# Mutating an antibody Fv against a bacterial DUF951 protein

The target is a bacterial DUF951 domain-containing protein.

Target sequence: MPVPFEVGDIVRLKKQHPCGSQEWEVLRIGADFRLKCLGCGHQVMMARKLVEKNTRGIRKQSDE

Starting Fv, with each chain numbered sequentially: VH: EVKLEESGGGLVQPGGSMKLSCVASRFPITDMDINWVRQSPEKGLEWVAQIKSERDNYATHYAESVKGRFTISRDDSKSSVYLQMNNLRAEDTGIYYCTGPPTINWGQGTLVTVSA VL: DIVMTQAAPSVPVTPGESVSISCRSSKSVKRPKGWSELYWFLQRPGQSPQLLIYRGSLRHSGVPDRFSGSGSGTAFTLRISRVEAEDVGVYYCMQGLEYPYTFGAGTKLELK

The two are predicted to dock like this:
């Protein structure tokens, strides 16, 4: 079963950020997520439902 | 994708000063941490300095070998990062790259030669 | 300072072969609840370095999938499948966990 979102996950969102990246690091989870664009460092707050709707892939940390 | 271009390198005598510029285009640097990294045949790739974005209050960090002699700064309205280098030594010779965030994009480099 | 060691200064290769390049760090470069801050770059002759792999195993945009990164903590490997002539150059690892950020000495990939 897929693991829910965790801090540190790399999420790939449906739309590409203007910097060219689709990948965001999850810095905080809850009713709102804080996400950091891996291409430029921009941070946004996004409602949980929008994160769930727009996520097209999750990279989990494979090791400790 | 951001494009970084360095300039300001050249020949300088030991003890001299020089200021390097890194100009960004195609995407603003306002959220980016920007680094200077230098390369020489003797020491390879060596991180020199970093300036963080406004979110982190423009905090600066320096390699021990340059601390007190080099000052990194930025002007986001001009999409520019600078490296002021004072009291230059022969071991500061190399190609200087600006990189960000933090090392995804690299400029083409500018050559600094410190020689008597 | 974290010392990054690339034990092989050069690796000869024939096009079409696969090759692995190793990097070790003197202490763990893994964030407590996160990724290893380990990066791989390629510097082709006459060019500036370009990012291949970040955080140990994540390919940068546009990097062919024949490049893969693996490892954790203190030991990391870059694998290049089906080496092509354009892959010639020097490969560097870097840690970005602690200041000063530090690079390996590089491993030159050369055609036989």
């Amino acid at each position: 079963m897929p693991v829910p979102f965790e801090v540190g996950d790399i999420v790939r969102l449906k739309k590409q950020h203007p910097c060219g990246s689709q990948e965001w690091e999850v810095l905080r989870i809850g009713a709102d997520f804080r996400l950091k664009c891996l291409g430029c460092g921009h941070q946004v707050m996004m409602a949980r439902k929008l994160v769930e709707k727009n996520t097209r892939g999750i990279r989990k940390q494979s090791d400790e | 994708e951001v494009k970084l271009e360095e300039s300001g390198g050249g020949l300088v005598q030991p003890g001299g000063s020089m200021k390097l510029s890194c100009v960004a285009s195609r995407f603003p640097i306002t959220d980016m941490d920007i680094n200077w990294v230098r390369q020489s045949p003797e020491k390879g790739l060596e991180w020199v300095a970093q300036i963080k974005s406004e979110r982190d209050n423009y905090a600066t960090h320096y390699a021990e070998s340059v601390k007190g002699r080099f000052t990194i700064s930025r002007d986001d309205s001009k999409s520019s990062v600078y490296l002021q280098m004072n009291n230059l030594r022969a071991e500061d010779t190399g190609i200087y790259y600006c990189t960000g965030p933090p090392t995804i994009n690299w400029g083409q480099g500018t050559l600094v030669t410190v020689s008597a | 300072d974290i010392v990054m060691t690339q034990a092989a200064p050069s690796v000869p290769v024939t096009p079409g072969e696969s090759v692995s390049i190793s990097c070790r760090s003197s202490k763990s470069v893994k964030r407590p609840k996160g990724w290893s801050e380990l990066y791989w770059f390629l510097q082709r002759p006459g060019q500036s370095p370009q990012l291949l792999i970040y955080r140990g195993s994540l390919r940068h945009s546009g990097v062919p999938d024949r490049f893969s990164g693996s490892g954790s903590g203190t030991a990391f490997t870059l694998r290049i499948s089906r080496v092509e002539a354009e892959d010639v150059g020097v490969y560097y690892c870097m840690q970005g966990l602690e200041y000063p950020y530090t690079f390996g000495a590089g491993t030159k990939l050369e055609l036989k």

All structures and binding effects described here were computed, and none was measured.

## Variant 1

Two mutations were made in CDR-L1: VL arginine 31 to tyrosine and lysine 33 to glutamine. Arg31 had no steady contact with the target, and Lys33 only grazed target Val7 and Gln61. The pair was predicted to be deleterious, so the starting design was retained. No reliable binding pose emerged, which such sparse original contacts do not explain.

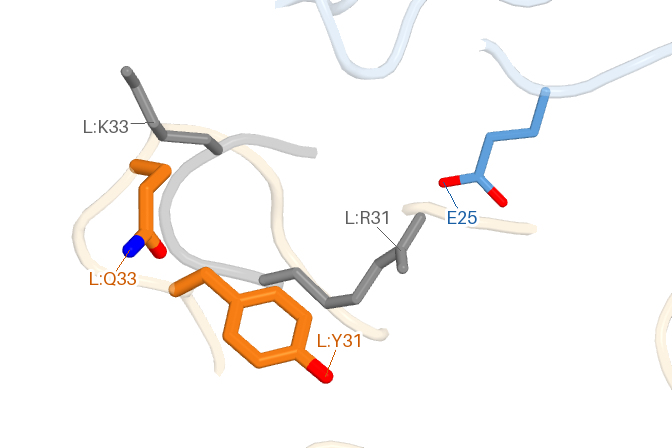
VL Arg31 to Tyr and Lys33 to Gln near target Glu25, with old side chains gray, new ones orange and target residues blue. Each close-up shows one of several predicted models, with close polar atoms joined by dashes; the text follows the consensus of the predictions, so the two can differ.

## Variant 2

This variant changed VH proline 102 to asparagine in CDR-H3 and VL arginine 55 to phenylalanine in CDR-L2. Pro102 made no lasting contact, while Arg55 formed a salt bridge with target Glu25. The modelled interaction got stronger, and both mutations were kept.

Asn102 hydrogen-bonded to the backbone of target Leu38, and Phe55 lay against target Ile10 and Leu38. VH Glu1, Val2 and Asp31 also gained contacts, with target Gly20, Cys19 and Gly41 respectively. The added hydrogen bonding and hydrophobic burial probably outweighed the lost salt bridge, though neither mutation was tested alone.

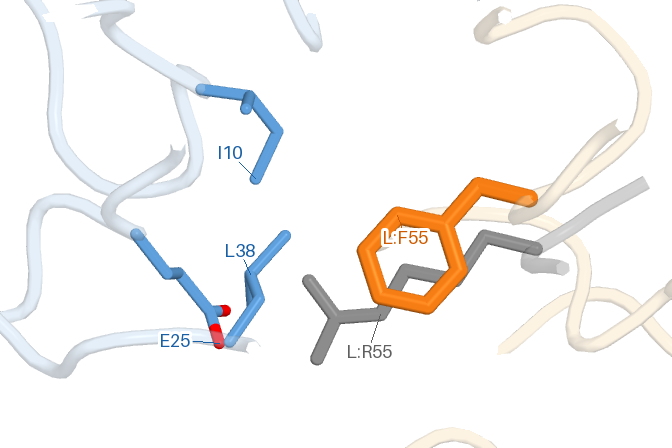
VL Arg55 to Phe, with target Ile10, Glu25 and Leu38.

## Variant 3

VH phenylalanine 27 to isoleucine was paired with VH asparagine 102 to phenylalanine. Phe27, in CDR-H1, rested against target His17, Pro18, Cys19 and Cys40, and Asn102 bonded to the target's Leu38 backbone. The predicted effect was strongly negative, leaving variant 2 as the best design so far. The complex could not be placed with confidence; losing either the broad ring or the hydrogen-bonding amide could have been responsible.

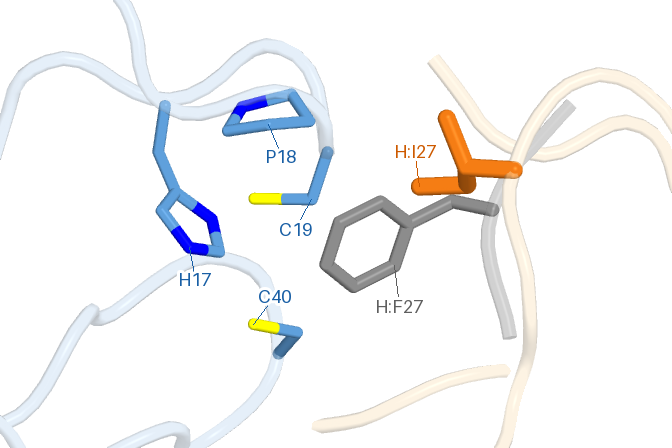
VH Phe27 to Ile, with target His17, Pro18, Cys19 and Cys40.

## Variant 4

The single mutation was VH aspartate 31 to glycine in CDR-H1. The aspartate packed against target Gly41 and His42 and hydrogen-bonded to the histidine. The modelled interaction got weaker, and Asp31 stayed. Glycine only brushed target Cys40, Gly41 and His42, suggesting that the aspartate's polar contact and packing were useful.

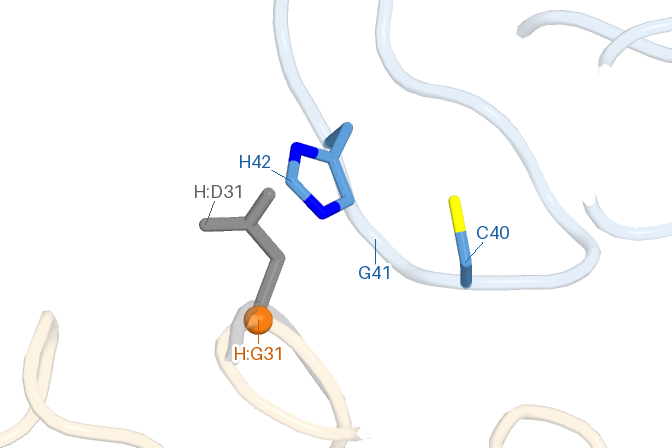
VH Asp31 to Gly, with target Cys40, Gly41 and His42.

## Variant 5

In CDR-H3, VH threonine 103 to phenylalanine replaced a residue with no stable target contact. It was predicted to be beneficial and was carried forward. The phenylalanine made no steady contact either, and neighbouring VH Ile104 lost its packing against target Leu38, so the contacts do not account for the gain.

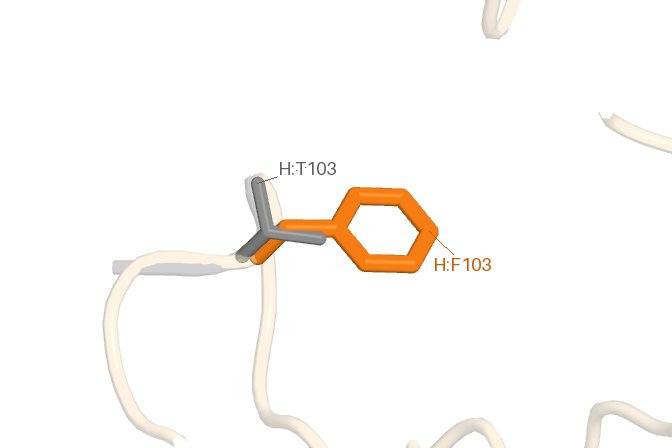
VH Thr103 to Phe, with no target residue close enough to draw.

## Variant 6

Three mutations came together: VH asparagine 102 to aspartate, VL tyrosine 54 to valine and VL serine 57 to glutamate. Asn102 bonded to the target's Leu38 backbone, framework Tyr54 lay against target Glu23 and Leu38, and the backbone of Ser57, in CDR-L2, bonded to target Arg59.

The set was predicted to be highly deleterious, and variant 5 remained the best design so far. There was no dependable pose to inspect. A charged aspartate cannot donate a hydrogen bond as asparagine can, which may have mattered, but the mutations cannot be separated.

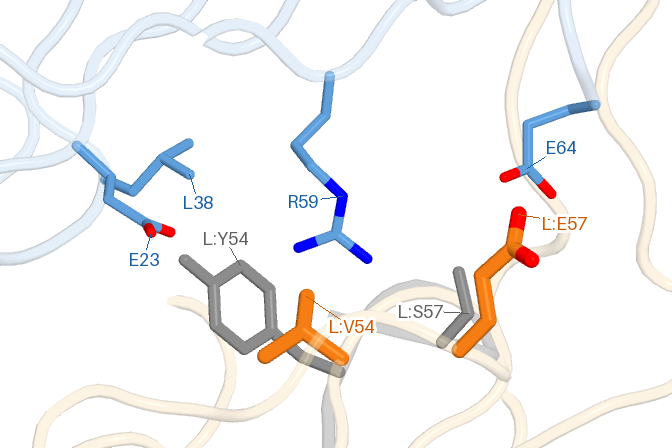
VL Ser57 to Glu and Tyr54 to Val, overlaid on the earlier design's pose, with target Glu23, Leu38, Arg59 and Glu64.

## Variant 7

Here the mutations were VH arginine 55 to serine and VH asparagine 102 to methionine. Arg55, in CDR-H2, packed against target Gln43 but sat near the like charge of target Arg34; Asn102 held its bond to target Leu38. The modelled interaction got much weaker, and both were dropped.

Again, no convincing pose formed. Any relief of charge repulsion was apparently insufficient. Replacing Asn102 was common to variants 3, 6 and 7, which points to its importance, although it never changed alone.

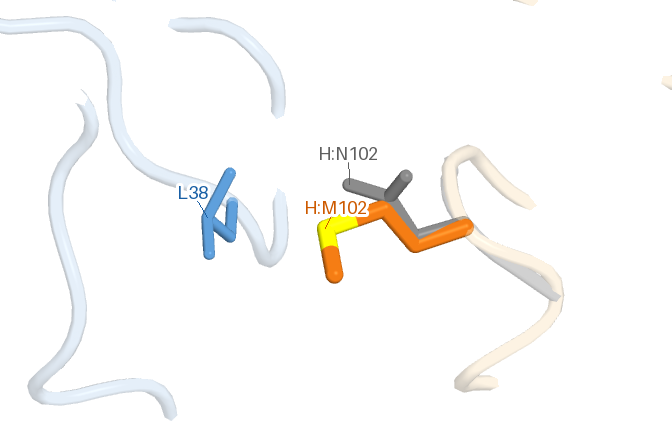
VH Asn102 to Met, overlaid on the earlier design's pose, with target Leu38.

## Variant 8

This variant combined VH phenylalanine 27 to histidine, methionine 32 to glycine and proline 101 to phenylalanine. All three original residues touched target Cys40; Phe27 also covered target His17, Pro18 and Cys19, and Pro101 met target Gly39. The predicted effect was neutral, and the set was not adopted.

His27 kept the ring's contacts except with His17, while Gly32 hardly reached Cys40. Phe101 spread across target Lys36, Leu38, Cys40 and Gly41. Its wider packing may have offset the losses, which included backbone hydrogen bonds from VH Val2 to target Cys19 and VL Ser57 to target Arg59.

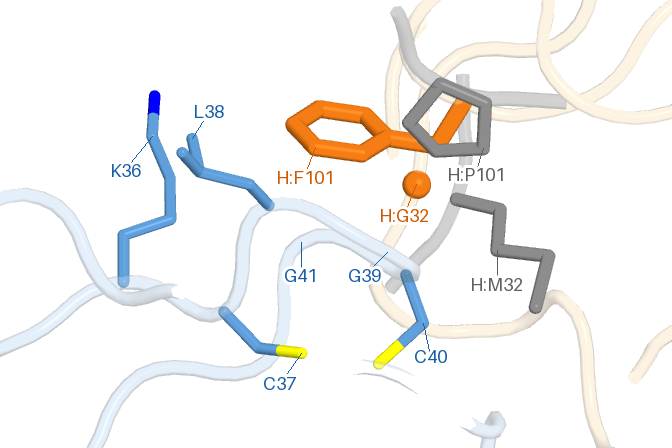
VH Pro101 to Phe and Met32 to Gly, with target Lys36 through Gly41.

## Variant 9

VL arginine 31 to lysine, in CDR-L1, accompanied VL glycine 96 to alanine, in CDR-L3. Neither original residue touched the target consistently. The predicted effect was positive, making this the best design so far. The replacements also made no steady contact, but VH Ile104 regained packing against target Leu38 as VL Phe55 lost it. Any benefit was presumably indirect.

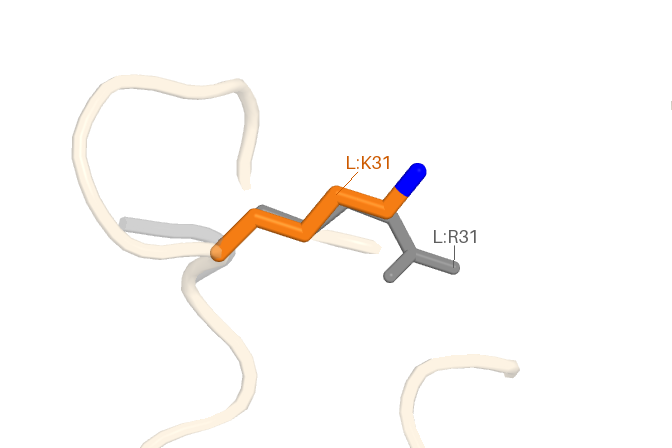
VL Arg31 to Lys, with no target residue within drawing range.

## Variant 10

VL glutamate 37 to glutamine removed a CDR-L1 charge that had no persistent target partner. The mutation was predicted to be neutral and was set aside. Glutamine found no partner either, consistent with a position contributing little directly.

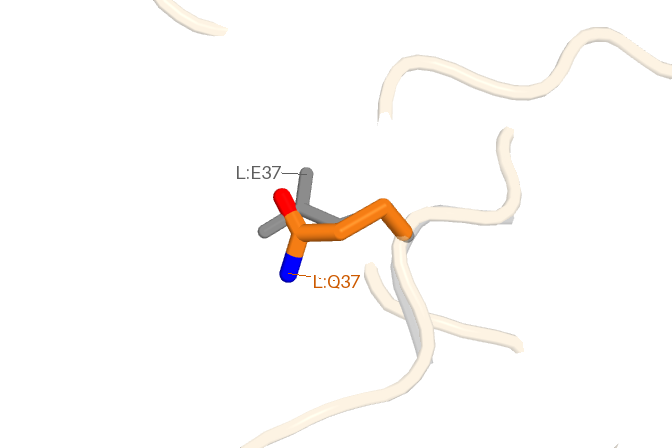
VL Glu37 to Gln, with no target residue near enough to show.

## Variant 11

The mutations were VL serine 36 to histidine and VL tyrosine 54 to leucine. Ser36, in CDR-L1, had no regular contact, whereas Tyr54 hydrogen-bonded to target Glu23 and packed against it and Leu38. The modelled interaction was essentially unchanged, so variant 9 stood.

His36 bonded to target Glu64, and Leu54 only skimmed Leu38. VL Ser61 took over as a hydrogen-bond partner for Glu23, which may explain why the tyrosine was dispensable here.

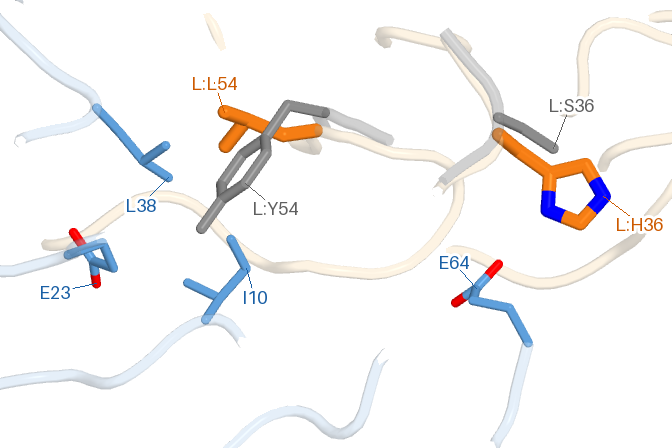
VL Tyr54 to Leu and Ser36 to His, with target Ile10, Glu23, Leu38 and Glu64.

## Variant 12

VH isoleucine 104 to valine was combined with VL glycine 34 to aspartate and VL leucine 58 to glutamate. Ile104 touched target Leu38, the Gly34 backbone bonded to target Gln61, and Leu58, in CDR-L2, lay against target Ile10 and Arg59.

The predicted effect was severely negative, and none was kept. No trustworthy pose was obtained. Putting a charge against hydrophobic Ile10 could be costly, as could restricting the CDR-L1 backbone by replacing its glycine.

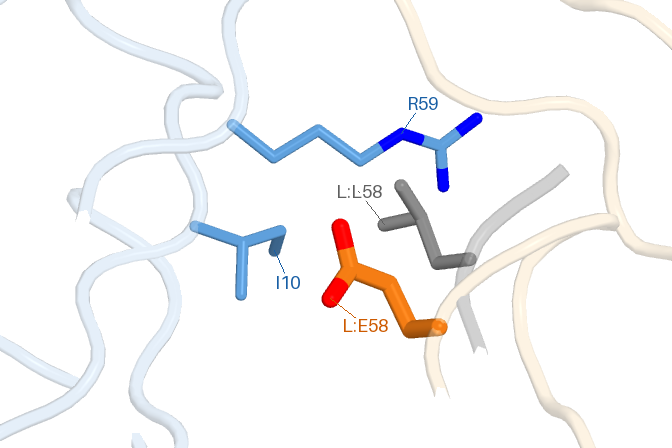
VL Leu58 to Glu, with target Ile10 and Arg59.

## Variant 13

VH aspartate 31 to glycine returned, now with VL tyrosine 54 to isoleucine. Asp31 engaged target Gly41 and His42, and Tyr54 engaged target Glu23 and Leu38. This combination was predicted to be deleterious and was discarded.

Gly31 lost His42, and the backbone bond between VH Met32 and target Cys40 disappeared. Ile54 scarcely reached Leu38, while VL Ser61 again picked up Glu23. Given variant 4, the missing aspartate was the likelier cause.

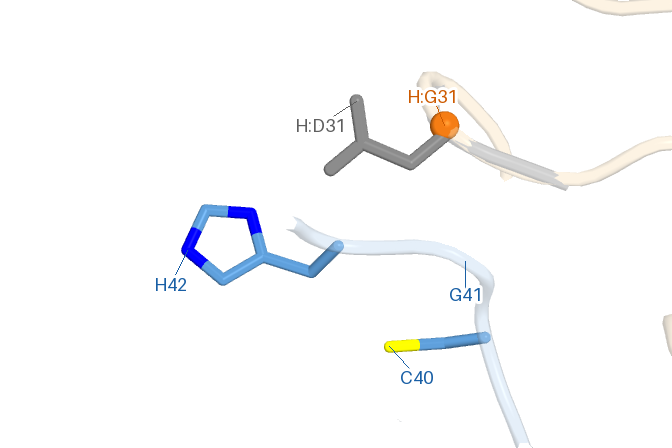
VH Asp31 to Gly, beside target Cys40, Gly41 and His42.

## Variant 14

This variant changed VH phenylalanine 27 to asparagine and VL glycine 34 to leucine. Phe27 covered target His17, Pro18, Cys19 and Cys40, and Gly34 made its backbone bond to target Gln61. The modelled interaction weakened sharply, leaving variant 9 in place.

Asn27 kept only Cys19, and VH Met32 lost its backbone bond to Cys40. Leu34 packed against target Gly8 but no longer bonded to Gln61, and adjacent VL Trp35 lost its Gly8 hydrogen bond and Gln61 packing. Two separate parts of the interface thus seem to have loosened together.

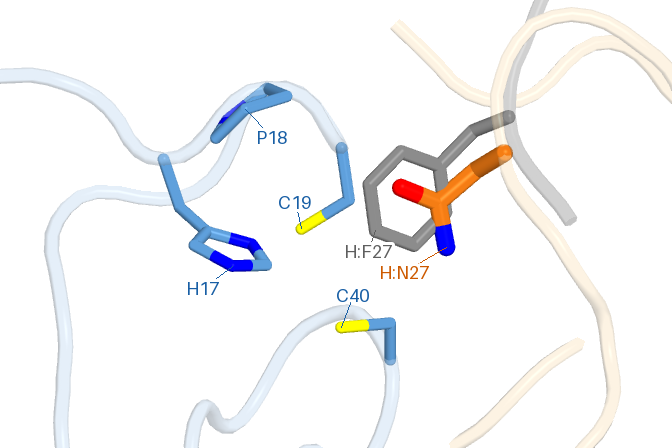
VH Phe27 to Asn, with target His17, Pro18, Cys19 and Cys40.

## Variant 15

Three VL mutations were combined: glutamate 37 to glutamine, tyrosine 54 to leucine and, in CDR-L2, histidine 60 to leucine. Of the original residues, only Tyr54 had steady contacts, with target Glu23 and Leu38. The predicted effect was positive, and this became the best design so far.

Gln37 remained unengaged, while Leu54 and Leu60 lightly touched target Leu38 and Glu23 respectively. VL Ser61 now bonded to Glu23 through both backbone and side chain, a plausible source of the gain. The first two mutations had appeared in neutral variants, hinting at a role for Leu60, but it was not tested alone.

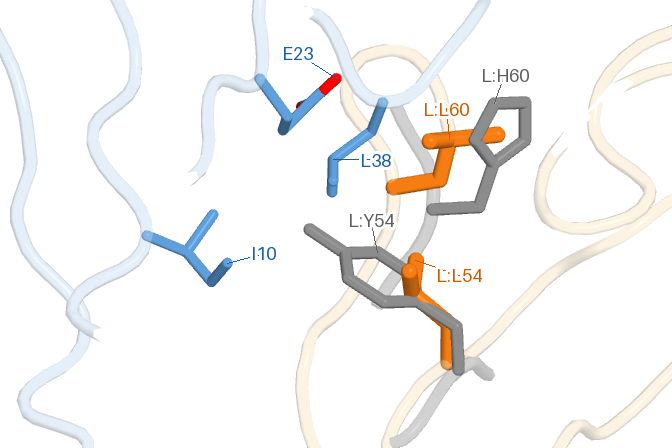
VL Tyr54 to Leu and His60 to Leu, with target Ile10, Glu23 and Leu38.

## Variant 16

VH phenylalanine 27 to arginine replaced the ring lying against target His17, Pro18, Cys19 and Cys40. The modelled interaction got weaker, so Phe27 was retained. Arginine reached Pro18 and Cys19 but neither His17 nor Cys40. A flexible, charged side chain probably covers this largely nonpolar patch less well than a ring.

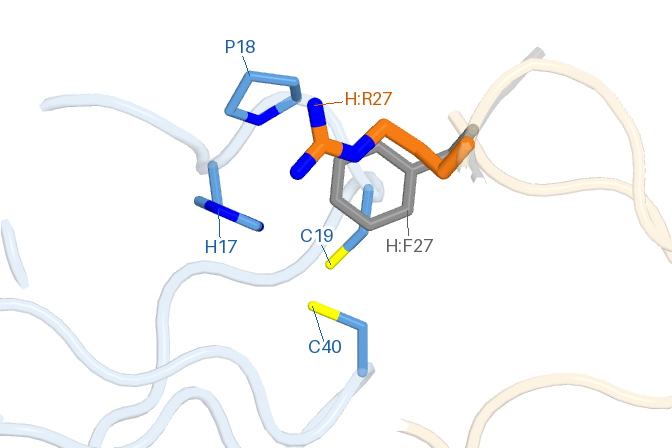
VH Phe27 to Arg, with target His17, Pro18, Cys19 and Cys40.

## Variant 17

VL tryptophan 35 to aspartate was paired with VL leucine 60 to asparagine. Trp35, in CDR-L1, hydrogen-bonded to the target's Gly8 backbone and packed against target Ile10, Arg59, Lys60, Gln61 and Glu64; Leu60 just grazed target Glu23. The pair was predicted to be strongly deleterious and was rejected.

Asp35 formed a salt bridge with Arg59 and bonded to the backbone of target Ser62, while Asn60 had no steady contact. VL Ser57 and Ser61 lost their backbone bonds to Arg59 and Glu23, although VL Phe55 gained one to Arg59. The new polar contacts probably could not replace the indole's extensive packing.

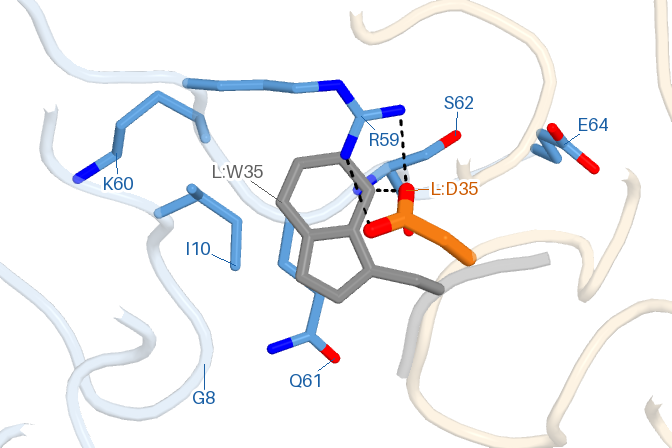
VL Trp35 to Asp, with target Gly8, Ile10, Arg59, Lys60, Gln61, Ser62 and Glu64.

## What the predictions favor

Variant 15 was the best design overall, with a confidently modelled interface and a predicted interaction far stronger than at the start. It carried the new residues VH Asn102 and Phe103, and VL Lys31, Gln37, Leu54, Phe55, Leu60 and Ala96.

Final sequence: VH: EVKLEESGGGLVQPGGSMKLSCVASRFPITDMDINWVRQSPEKGLEWVAQIKSERDNYATHYAESVKGRFTISRDDSKSSVYLQMNNLRAEDTGIYYCTGPNFINWGQGTLVTVSA VL: DIVMTQAAPSVPVTPGESVSISCRSSKSVKKPKGWSQLYWFLQRPGQSPQLLILFGSLRLSGVPDRFSGSGSGTAFTLRISRVEAEDVGVYYCMQALEYPYTFGAGTKLELK

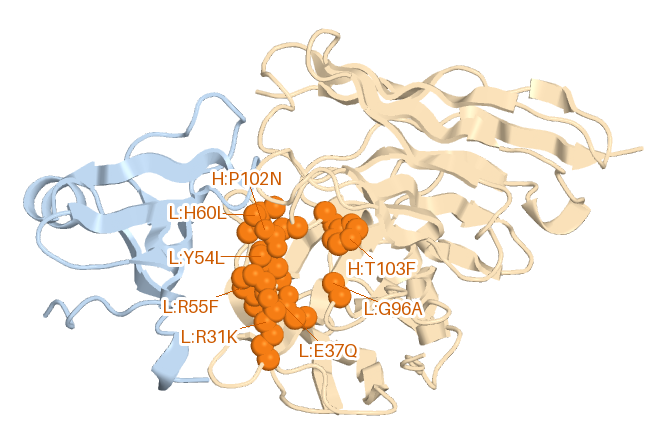
The whole final complex, with the target pale blue, the binder pale orange and side chains differing from the start as orange spheres.

Around the target's Cys19 and Cys40 loops, the predictions favor a ring at VH 27, aspartate at VH 31 to meet target His42, and asparagine at VH 102 to bond to the target's Leu38 backbone. VH Met32, Pro101 and Ile104 add nonpolar packing, though the first two were replaceable in one combination.

Around target Ile10 and Arg59 to Gln61, they favor tryptophan at VL 35, glycine before it, and hydrophobic residues at VL 55 and 58. Target Glu23 suits a hydrogen-bond donor, which VL Ser61 supplied when VL 54 was leucine.

The predictions argue against trading broad hydrophobic contacts for charges, replacing VL Gly34, or removing the polar side chains at VH 31 and 102. Of these preferences, only VH Phe27 and Asp31 were supported by single mutations; the rest were inferred from combinations.